Reshaping a nanobody against a PTS sugar transporter subunit

On PTS sugar transporter subunit IIA from Clostridium innocuum, a helical stretch rich in aromatic side chains lies beside a proline-containing loop. This largely nonpolar surface is where our binder, a 121-residue nanobody, is modelled to sit. None of these nanobodies has been made or tested, so every structure and binding effect is a prediction.

Target sequence: MKDKEEILDIICRNAIEKYKLDDEFLEVIKAREQITSSYFGNCIAVPHPLTPFSDETFVSLGVLKKPIAWDKNHNVRVVMLVSIEKNNPKAFQFWYYMSTFVRNEELLQNFFKKTSFLRFTEILKISLEKDFD

Starting nanobody: QVQLQESGGGLVQPGGSLRLSCAASGRIDSNKVMSWFRQAPGKEREFVAVALRGSGRTFYADSVQGRFTVSRDDAKNTVYLQMNSLKPEDTAVYYCAITDEAYGPSEVDYWGQGTQVTVSA

Structure prediction before any mutation:
């Protein structure tokens, strides 16, 4: 069975290849995770780099067949790797809305009733690029 | 190390106003910003407002948009929250926090001790 470290390695290596990131990206993700768990609620973890790292804003979604332990108190089924581009002026707004969305069980249930995982990831990428003023 | 001290809380009637202040002691890194949060009884601490340093833009939680105004005085390392048209739902302990400008309310470096705001009918 895969554990937290293996899942992080897999999702980060896929992102490094897809977005042409420096290999250091995995270490920056691990450094942030060591400070405190990236558990956001509702069996969702949101790993992200300690400091803005990438030139592109992206979301990479991993859905696990079975829950795994993410920290002392929580299991996760969904790992949502988020990297917001350096110097993005909308970064604060994005994190506010992302954390609100992820923690709202009713919104998540309603959203997933009507939307596939591929569509969900696509909507999140579009939302990261829009002005939320 | 930064210490935060909130002030200006109190008891107010619905429709009333209060102005909160938060002073920081010590240097705030250029990638950090002072933000307002609150915690109502039995609820989780939630983001309220921020005045961003880079753009100078303000951002508000949906529940306070149009009623609260955040501002800052960089020379004094102080942030203010003007709260107008207060409702019983605004009753909470209000916290000042040092947050990462890139990661917003998800990354809080330091919390203040809080100031109580009570809006009673």
């Amino acid at each position: 069975m895969k554990d937290k470290e293996e899942i992080l390695d897999i999702i980060c290596r896929n992102a490094i290849e897809k977005y042409k990131l420096d290999d250091e990206f995995l270490e920056v993700i691990k450094a942030r995770e060591q400070i405190t768990s990236s558990y956001f609620g509702n069996c969702i973890a949101v790993p992200h780099p300690l400091t803005p790292f990438s030139d592109e804003t992206f979301v990479s979604l991993g859905v696990l067949k079975k829950p795994i332990a993410w920290d002392k108190n929580h299991n996760v089924r969904v790992v949502m790797l988020v990297s917001i581009e350096k110097n993005n002026p909308k970064a604060f707004q994005f994190w506010y809305y992302m954390s609100t969305f992820v923690r709202n069980e009713e919104l998540l249930q309603n959203f997933f009733k009507k939307t596939s995982f591929l569509r969900f990831t696509e909507i999140l990428k579009i939302s990261l690029e829009k002005d939320f003023d | 190390q930064v210490q935060l001290q909130e002030s200006g809380g109190g008891l107010v009637q619905p429709g009333g106003s209060l102005r909160l202040s938060c002073a920081a002691s010590g240097r705030i890194d250029s990638n950090k910003v002072m933000s307002w949060f609150r915690q109502a009884p039995g609820k989780e601490r939630e983001f309220v407002a921020v005045a961003l340093r880079g753009s100078g833009r303000t951002f508000y939680a949906d529940s306070v948009q149009g009623r609260f105004t955040v501002s800052r005085d960089d020379a004094k390392n102080t942030v203010y929250l003007q709260m107008n048209s207060l409702k019983p739902e605004d009753t909470a302990v209000y916290y000042c926090a040092i947050t990462d400008e890139a990661y917003g309310p998800s990354e809080v470096d330091y919390w203040g001790q809080g100031t109580q705001v009570t809006v009673s009918a």

Residues are numbered sequentially along each chain, not by an antibody scheme. At the start, the nanobody's framework and CDR2 loop gather around target F92 and Y96, while its CDR3 loop reaches across to target H48 through P52. Each variant mutates the best nanobody so far, called the baseline, and is compared with it.

We begin with Y103->F/P105->L in CDR3. Binder Y103 rests against target H48, T51, P52 and W95 and hydrogen-bonds to the P49 backbone, while binder P105 lies on target F92 and Y96. The variant is predicted to perform worse than the baseline. It has no reliable pose, so contacts cannot tell us which mutation is responsible.

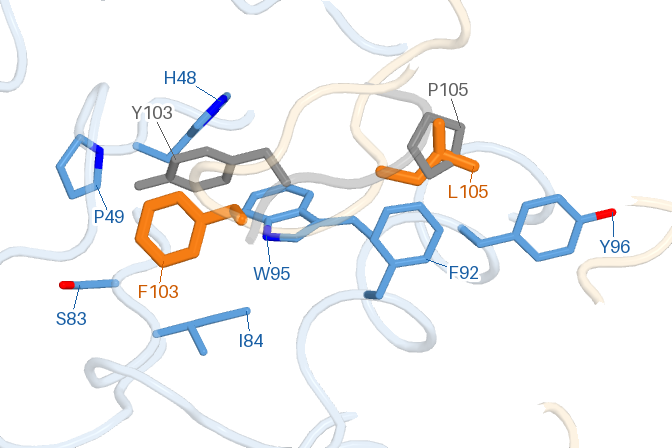
Y103->F/P105->L, with old side chains in gray, new ones in orange, and target residues including H48, F92 and Y96 in blue. Throughout, dashed lines are the polar contacts of just the one model drawn; only those that persist from model to model count as bonds in the text.

V50->Y/Y103->R enlarges a CDR2 valine touching target F92 and puts a charge where the tyrosine meets the target loop. With these mutations, the complex is expected to form less readily. No convincing pose emerges. Crowding near F92 and the cost of burying arginine are both plausible causes.

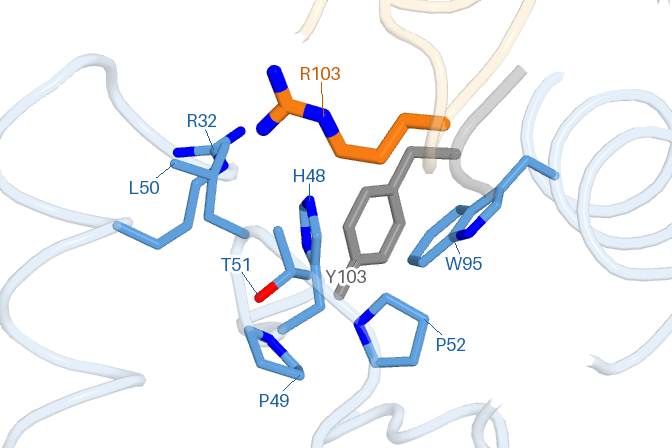
Y103->R near target H48, T51, P52 and W95.

L52->F/Y103->F/S106->D alters a CDR2 leucine on target F92, the same tyrosine, and a CDR3 serine that grazes target F40, W95 and S99. In the model, the combination appears highly beneficial to binding, and it becomes the baseline.

Binder F52 stays on target F92. Binder F103 gives up the tyrosine's hydrogen bond but adds target L50 to its contacts, and binder D106 hydrogen-bonds to target S99. Binder R57 and E101 also gain hydrogen bonds to the target backbone at P89 and F92. Better nonpolar packing with new polar anchors may explain the gain, though no single mutation can claim it.

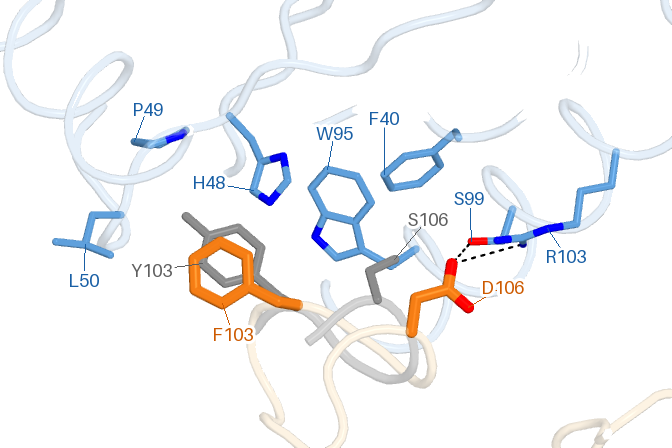
Y103->F/S106->D with target H48, L50, W95 and S99.

G54->S/S55->T/A102->F changes two CDR2 residues with no lasting target contact and a CDR3 alanine whose backbone hydrogen-bonds to target W95. The prediction is that this probably impairs binding. Binder F102 reaches target P52, I84 and A91, but the alanine's hydrogen bond disappears, as do those just gained by R57 and E101. Those losses may outweigh the added packing.

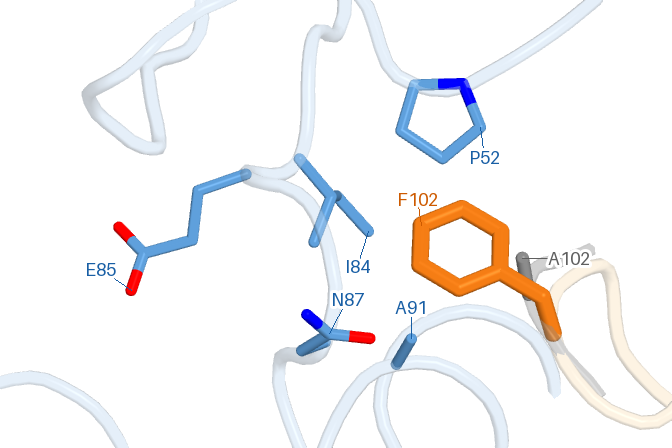
A102->F beside target P52, I84 and A91.

F52->D/F103->L/G104->N replaces the rings on target F92 and the target loop, plus a glycine that brushes target F92 and W95. The computed result is weaker binding. The nanobody shifts, leaving its D52 and L103 both against target F92 and its N104 skimming target F40. Losing the hold that F103 had on the loop likely hurts, as may placing a carboxylate against an aromatic ring.

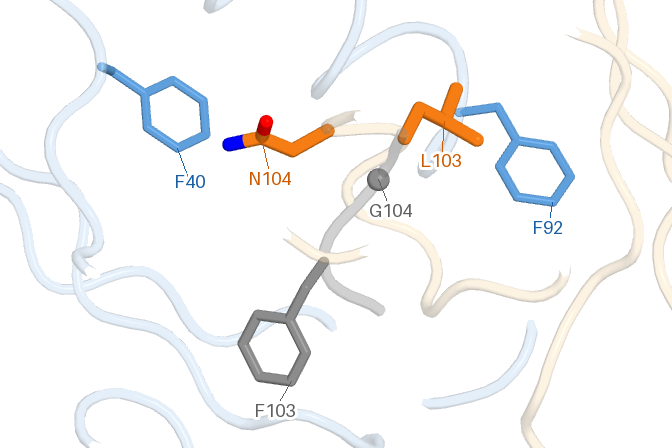
F103->L/G104->N near target F40 and F92, with the old binder laid onto the new pose.

G54->S/T99->V/A102->F revisits the noncontacting glycine and the alanine bonded to target W95, now with a CDR3 threonine that only grazes target F92. This variant is predicted to perform better than the baseline, and replaces it.

Binder V99 packs against target F92. Binder F102 again meets target P52, I84 and A91, and takes over from binder E101 in hydrogen-bonding to the F92 backbone. The earlier A102->F variant differs only in having S55->T instead of T99->V, so that exchange accounts for the reversal. Plausibly, trading threonine's hydroxyl for a methyl suits the neighboring ring.

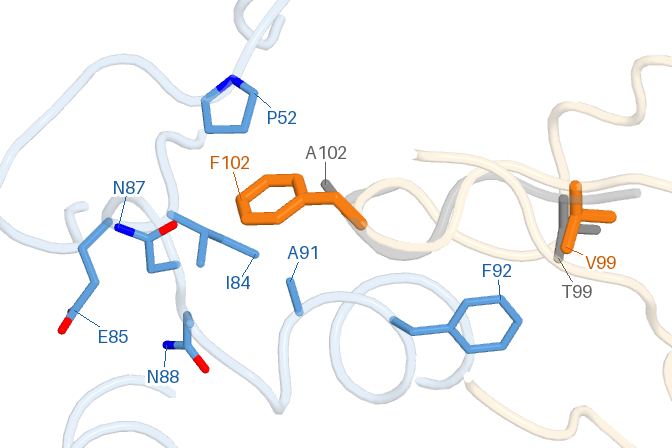
T99->V/A102->F with target P52, I84, A91 and F92.

F102->P/P105->R removes that new phenylalanine from target P52, I84 and A91, along with the proline on target F92 and Y96. The complex is expected to form far less readily, and its pose is uncertain. Moving a proline could reshape CDR3, and at position 102 it offers neither an aromatic ring nor a backbone NH.

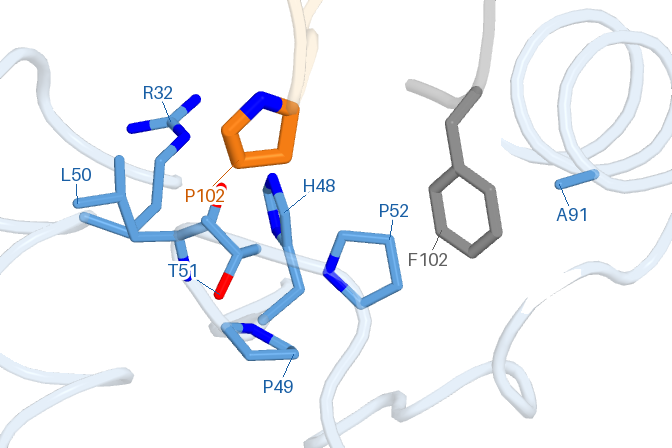
F102->P laid onto the earlier design's pose, near target H48, P52 and A91.

R57->S/E107->S shortens two charged residues. In CDR2, R57 hydrogen-bonds to the target P89 backbone, and in CDR3, E107 forms a salt bridge with target R32. The pair appears beneficial to predicted binding and joins the baseline.

Neither serine keeps a steady target contact. Target W95 now meets binder P105 instead of F103, and binder F102 loses its backbone hydrogen bond. The contacts do not readily explain the gain. Perhaps the long, charged side chains cost more to immobilize and strip of water than their bonds return.

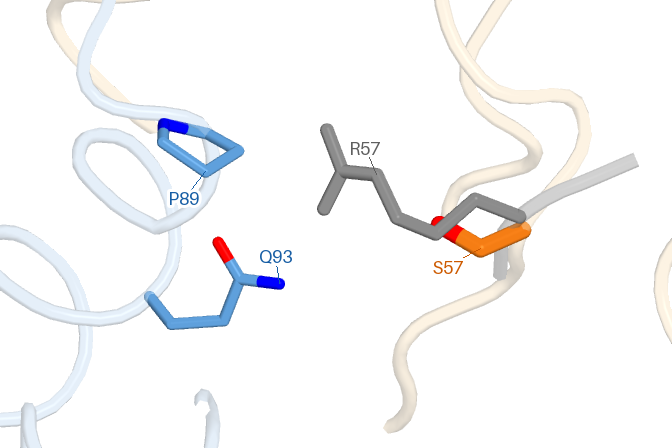
R57->S near target P89 and Q93.

F52->R/V99->P/D100->E centers on target F92, which binder F52 and V99 press against and binder D100 just brushes. F52 also touches target Q93. By the model, this probably impairs binding severely. No dependable pose results, but a charge beside F92 and a proline constraining CDR3 could each disrupt the nonpolar cluster.

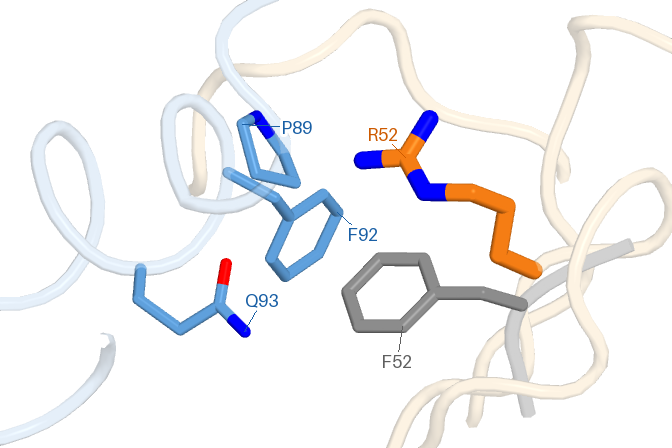
F52->R laid onto the earlier design's pose, beside target P89, F92 and Q93.

In F59->L/E101->F/F103->I, the CDR2 residue F59 starts out spanning target F92, Q93, Y96 and Y97. Binder E101 skims target F92, and binder F103 covers target H48, L50, T51 and P52. Computed binding is far weaker, with no settled pose. Branched side chains may be poor substitutes for flat rings that each span several target residues.

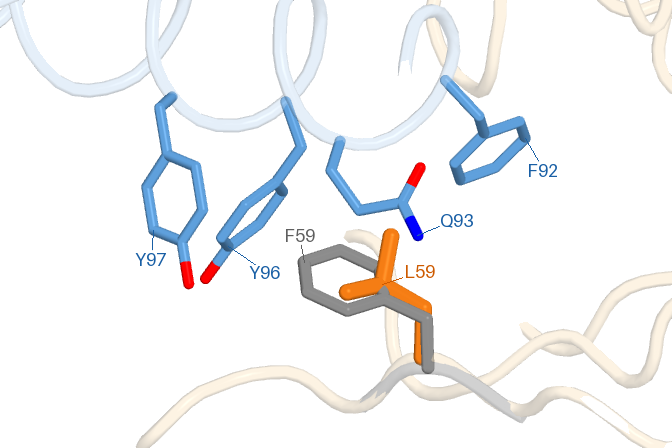
F59->L laid onto the earlier design's pose, with target F92, Q93, Y96 and Y97.

V50->S/F52->L/F103->I shrinks two side chains on target F92 and the one covering the target loop. This variant is predicted to perform far worse than the baseline. It cannot be placed reliably, though thinning the packing on both helix and loop is a reasonable explanation.

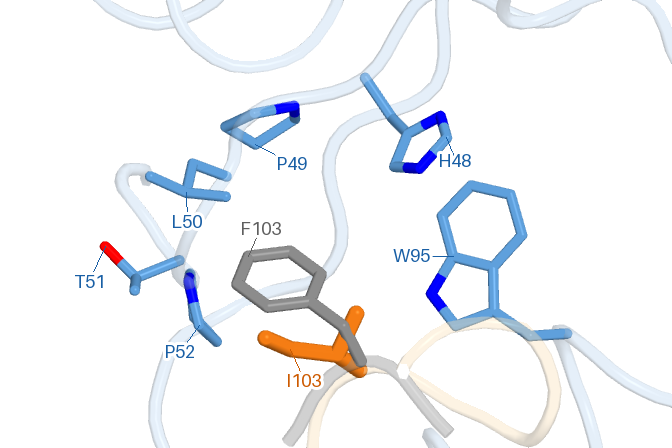
F103->I beside target H48, L50, T51 and P52.

F102->W/F103->M/G104->L rewrites the adjacent rings that share target P52 and the glycine lying near target F92 and W95. The complex is expected to form far less readily. With no trustworthy pose, we can only suggest that the new shapes fit poorly or that CDR3 needs glycine's flexibility.

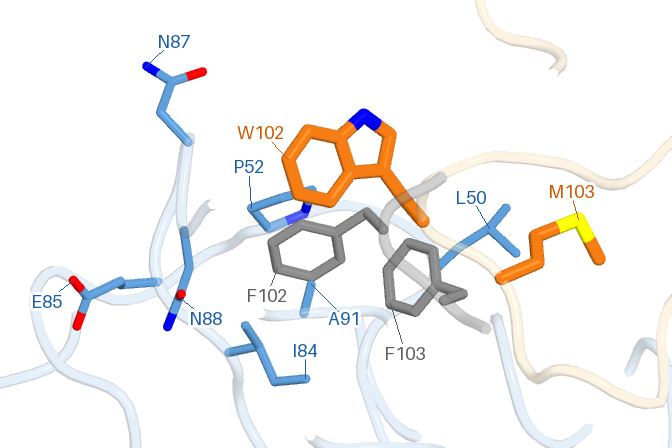
F102->W/F103->M with target L50, P52, I84 and A91.

F52->I/F102->V swaps the ring on target F92 and Q93, and the ring on target P52, I84 and A91, for smaller hydrophobic groups. This appears strongly detrimental to modelled binding. Binder I52 still touches target F92 and V102 keeps its predecessor's partners, but binder V99 leaves target F92 and binder F103 leaves target T51 and P52. New hydrogen bonds to target W95 and Y97 do not compensate, suggesting that the rings also help seat their neighbors.

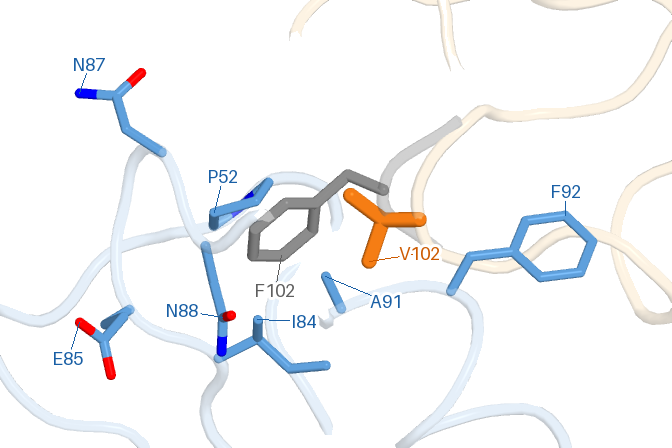
F102->V near target P52, I84, A91 and F92.

F103->G/G104->F moves the ring covering the target loop one step along, to where glycine grazes target F92 and W95. According to the prediction, this probably impairs binding greatly. Binder F104 finds target F40 and W95, but G103 makes only glancing contacts, and binder F102 trades its usual partners for target N87. The ring's location seems to matter even when composition is unchanged.

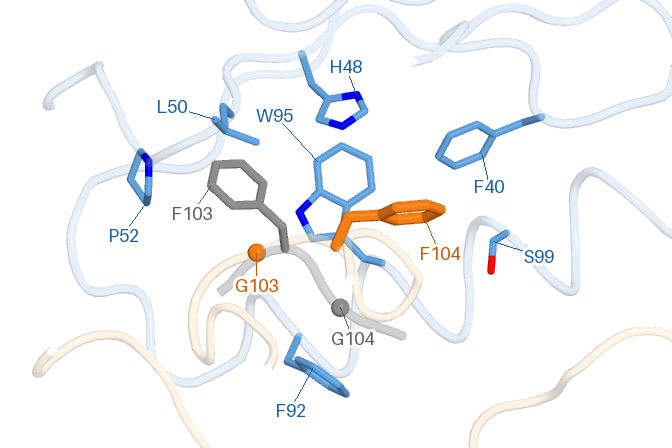
F103->G/G104->F with target F40, H48, P52 and W95.

F59->I/E101->L/G104->S changes the ring lying along the target helix and two CDR3 residues that lightly touch target F92. The calculation gives far weaker binding and no clear pose. Losing the broad contact of binder F59 is a likely contributor, although its effect is not isolated.

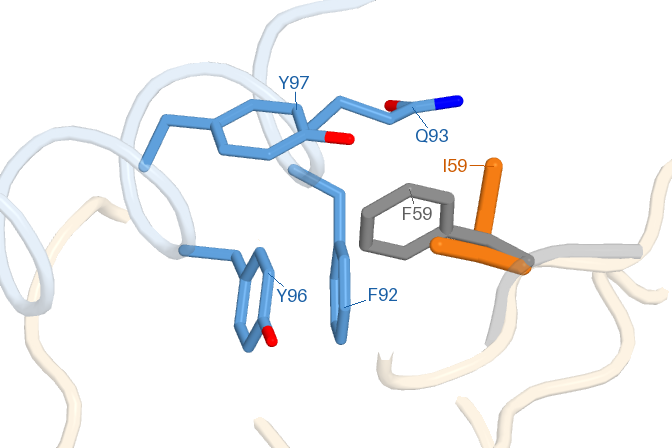
F59->I laid onto the earlier design's pose, beside target F92, Q93, Y96 and Y97.

F52->Y/F102->W/D106->Y enlarges the ring on target F92 and Q93, the ring on target P52, I84 and A91, and the aspartate bonded to target S99. The variant is predicted to perform far worse than the baseline.

All three positions keep their partners. Binder Y52 even adds a hydrogen bond to target Q93, and binder Y106 adds one to target R103. However, binder F103 loses target T51 and P52, and binder P105 loses target W95. The added bulk may lever CDR3 out of its close fit.

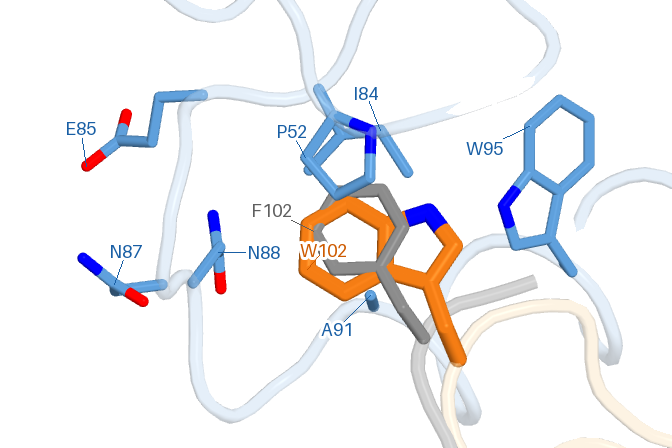
F102->W among target P52, I84, A91 and W95.

F59->M/F103->L puts nonaromatic groups in place of the rings spanning the target helix and loop. This appears very detrimental to predicted binding. Binder M59 retains the helix contacts, but L103 only skims target L50 and W95. Binder F102 slides from target P52 and I84 toward N87 and N88, and the hydrogen bond to target S99 breaks. This points toward position 103, without clearing position 59.

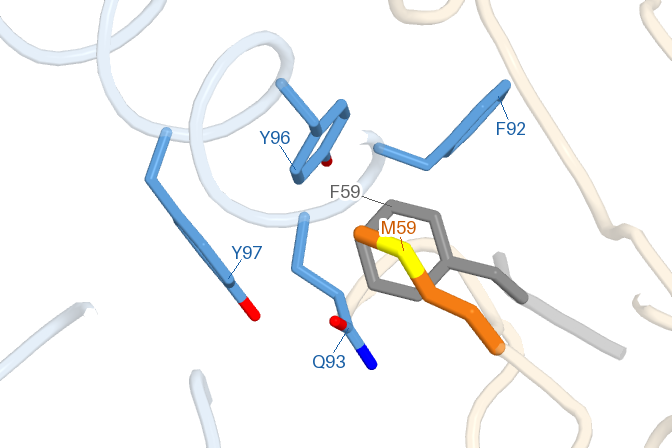
F59->M against target F92, Q93, Y96 and Y97.

F52->D/F102->Q/D106->P puts polar groups where rings meet target F92 and I84, and removes the side chain bonded to target S99. The complex is expected to form far less readily, and no pose is well supported. Lost nonpolar packing and a newly constrained CDR3 could both contribute.

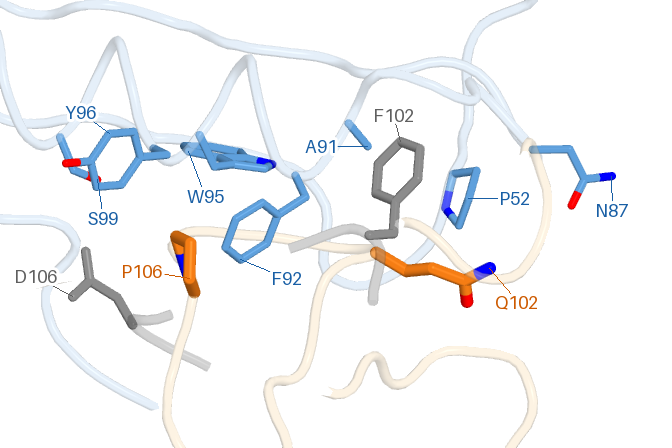
F102->Q/D106->P near target P52, A91, W95 and S99.

The best design overall carries L52->F/G54->S/R57->S/T99->V/A102->F/Y103->F/S106->D/E107->S. It is predicted to bind far better than the starting nanobody, with a confidently modelled interface.

Final nanobody: QVQLQESGGGLVQPGGSLRLSCAASGRIDSNKVMSWFRQAPGKEREFVAVAFRSSGSTFYADSVQGRFTVSRDDAKNTVYLQMNSLKPEDTAVYYCAIVDEFFGPDSVDYWGQGTQVTVSA

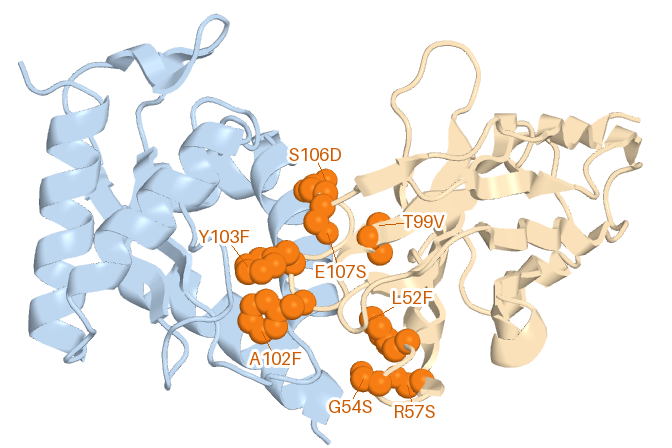
The final complex, with the target pale blue, the binder pale orange and side chains that differ from the start as orange spheres.

Against this target, the predictions favor a nonpolar cradle for target F92, built from binder F47, V50, F52, F59, V99 and P105, with binder A61 helping to cover target Y96. They favor phenylalanine at binder positions 52 and 59 on the helix, at 102 against target P52, I84 and A91, and at 103 across target H48, L50, T51 and P52. An aspartate at binder 106 supplies a hydrogen bond to target S99, while small serines are preferred to the original charged pair at 57 and 107.

Because the mutations come in groups, these preferences are inferences. The predictions argue against shrinking the four phenylalanines or making them charged, enlarging several contact residues at once, and disturbing the glycine and proline pattern of CDR3. Extra hydrogen bonds appear to be a poor trade when they come at the cost of binder F103's fit against the target loop.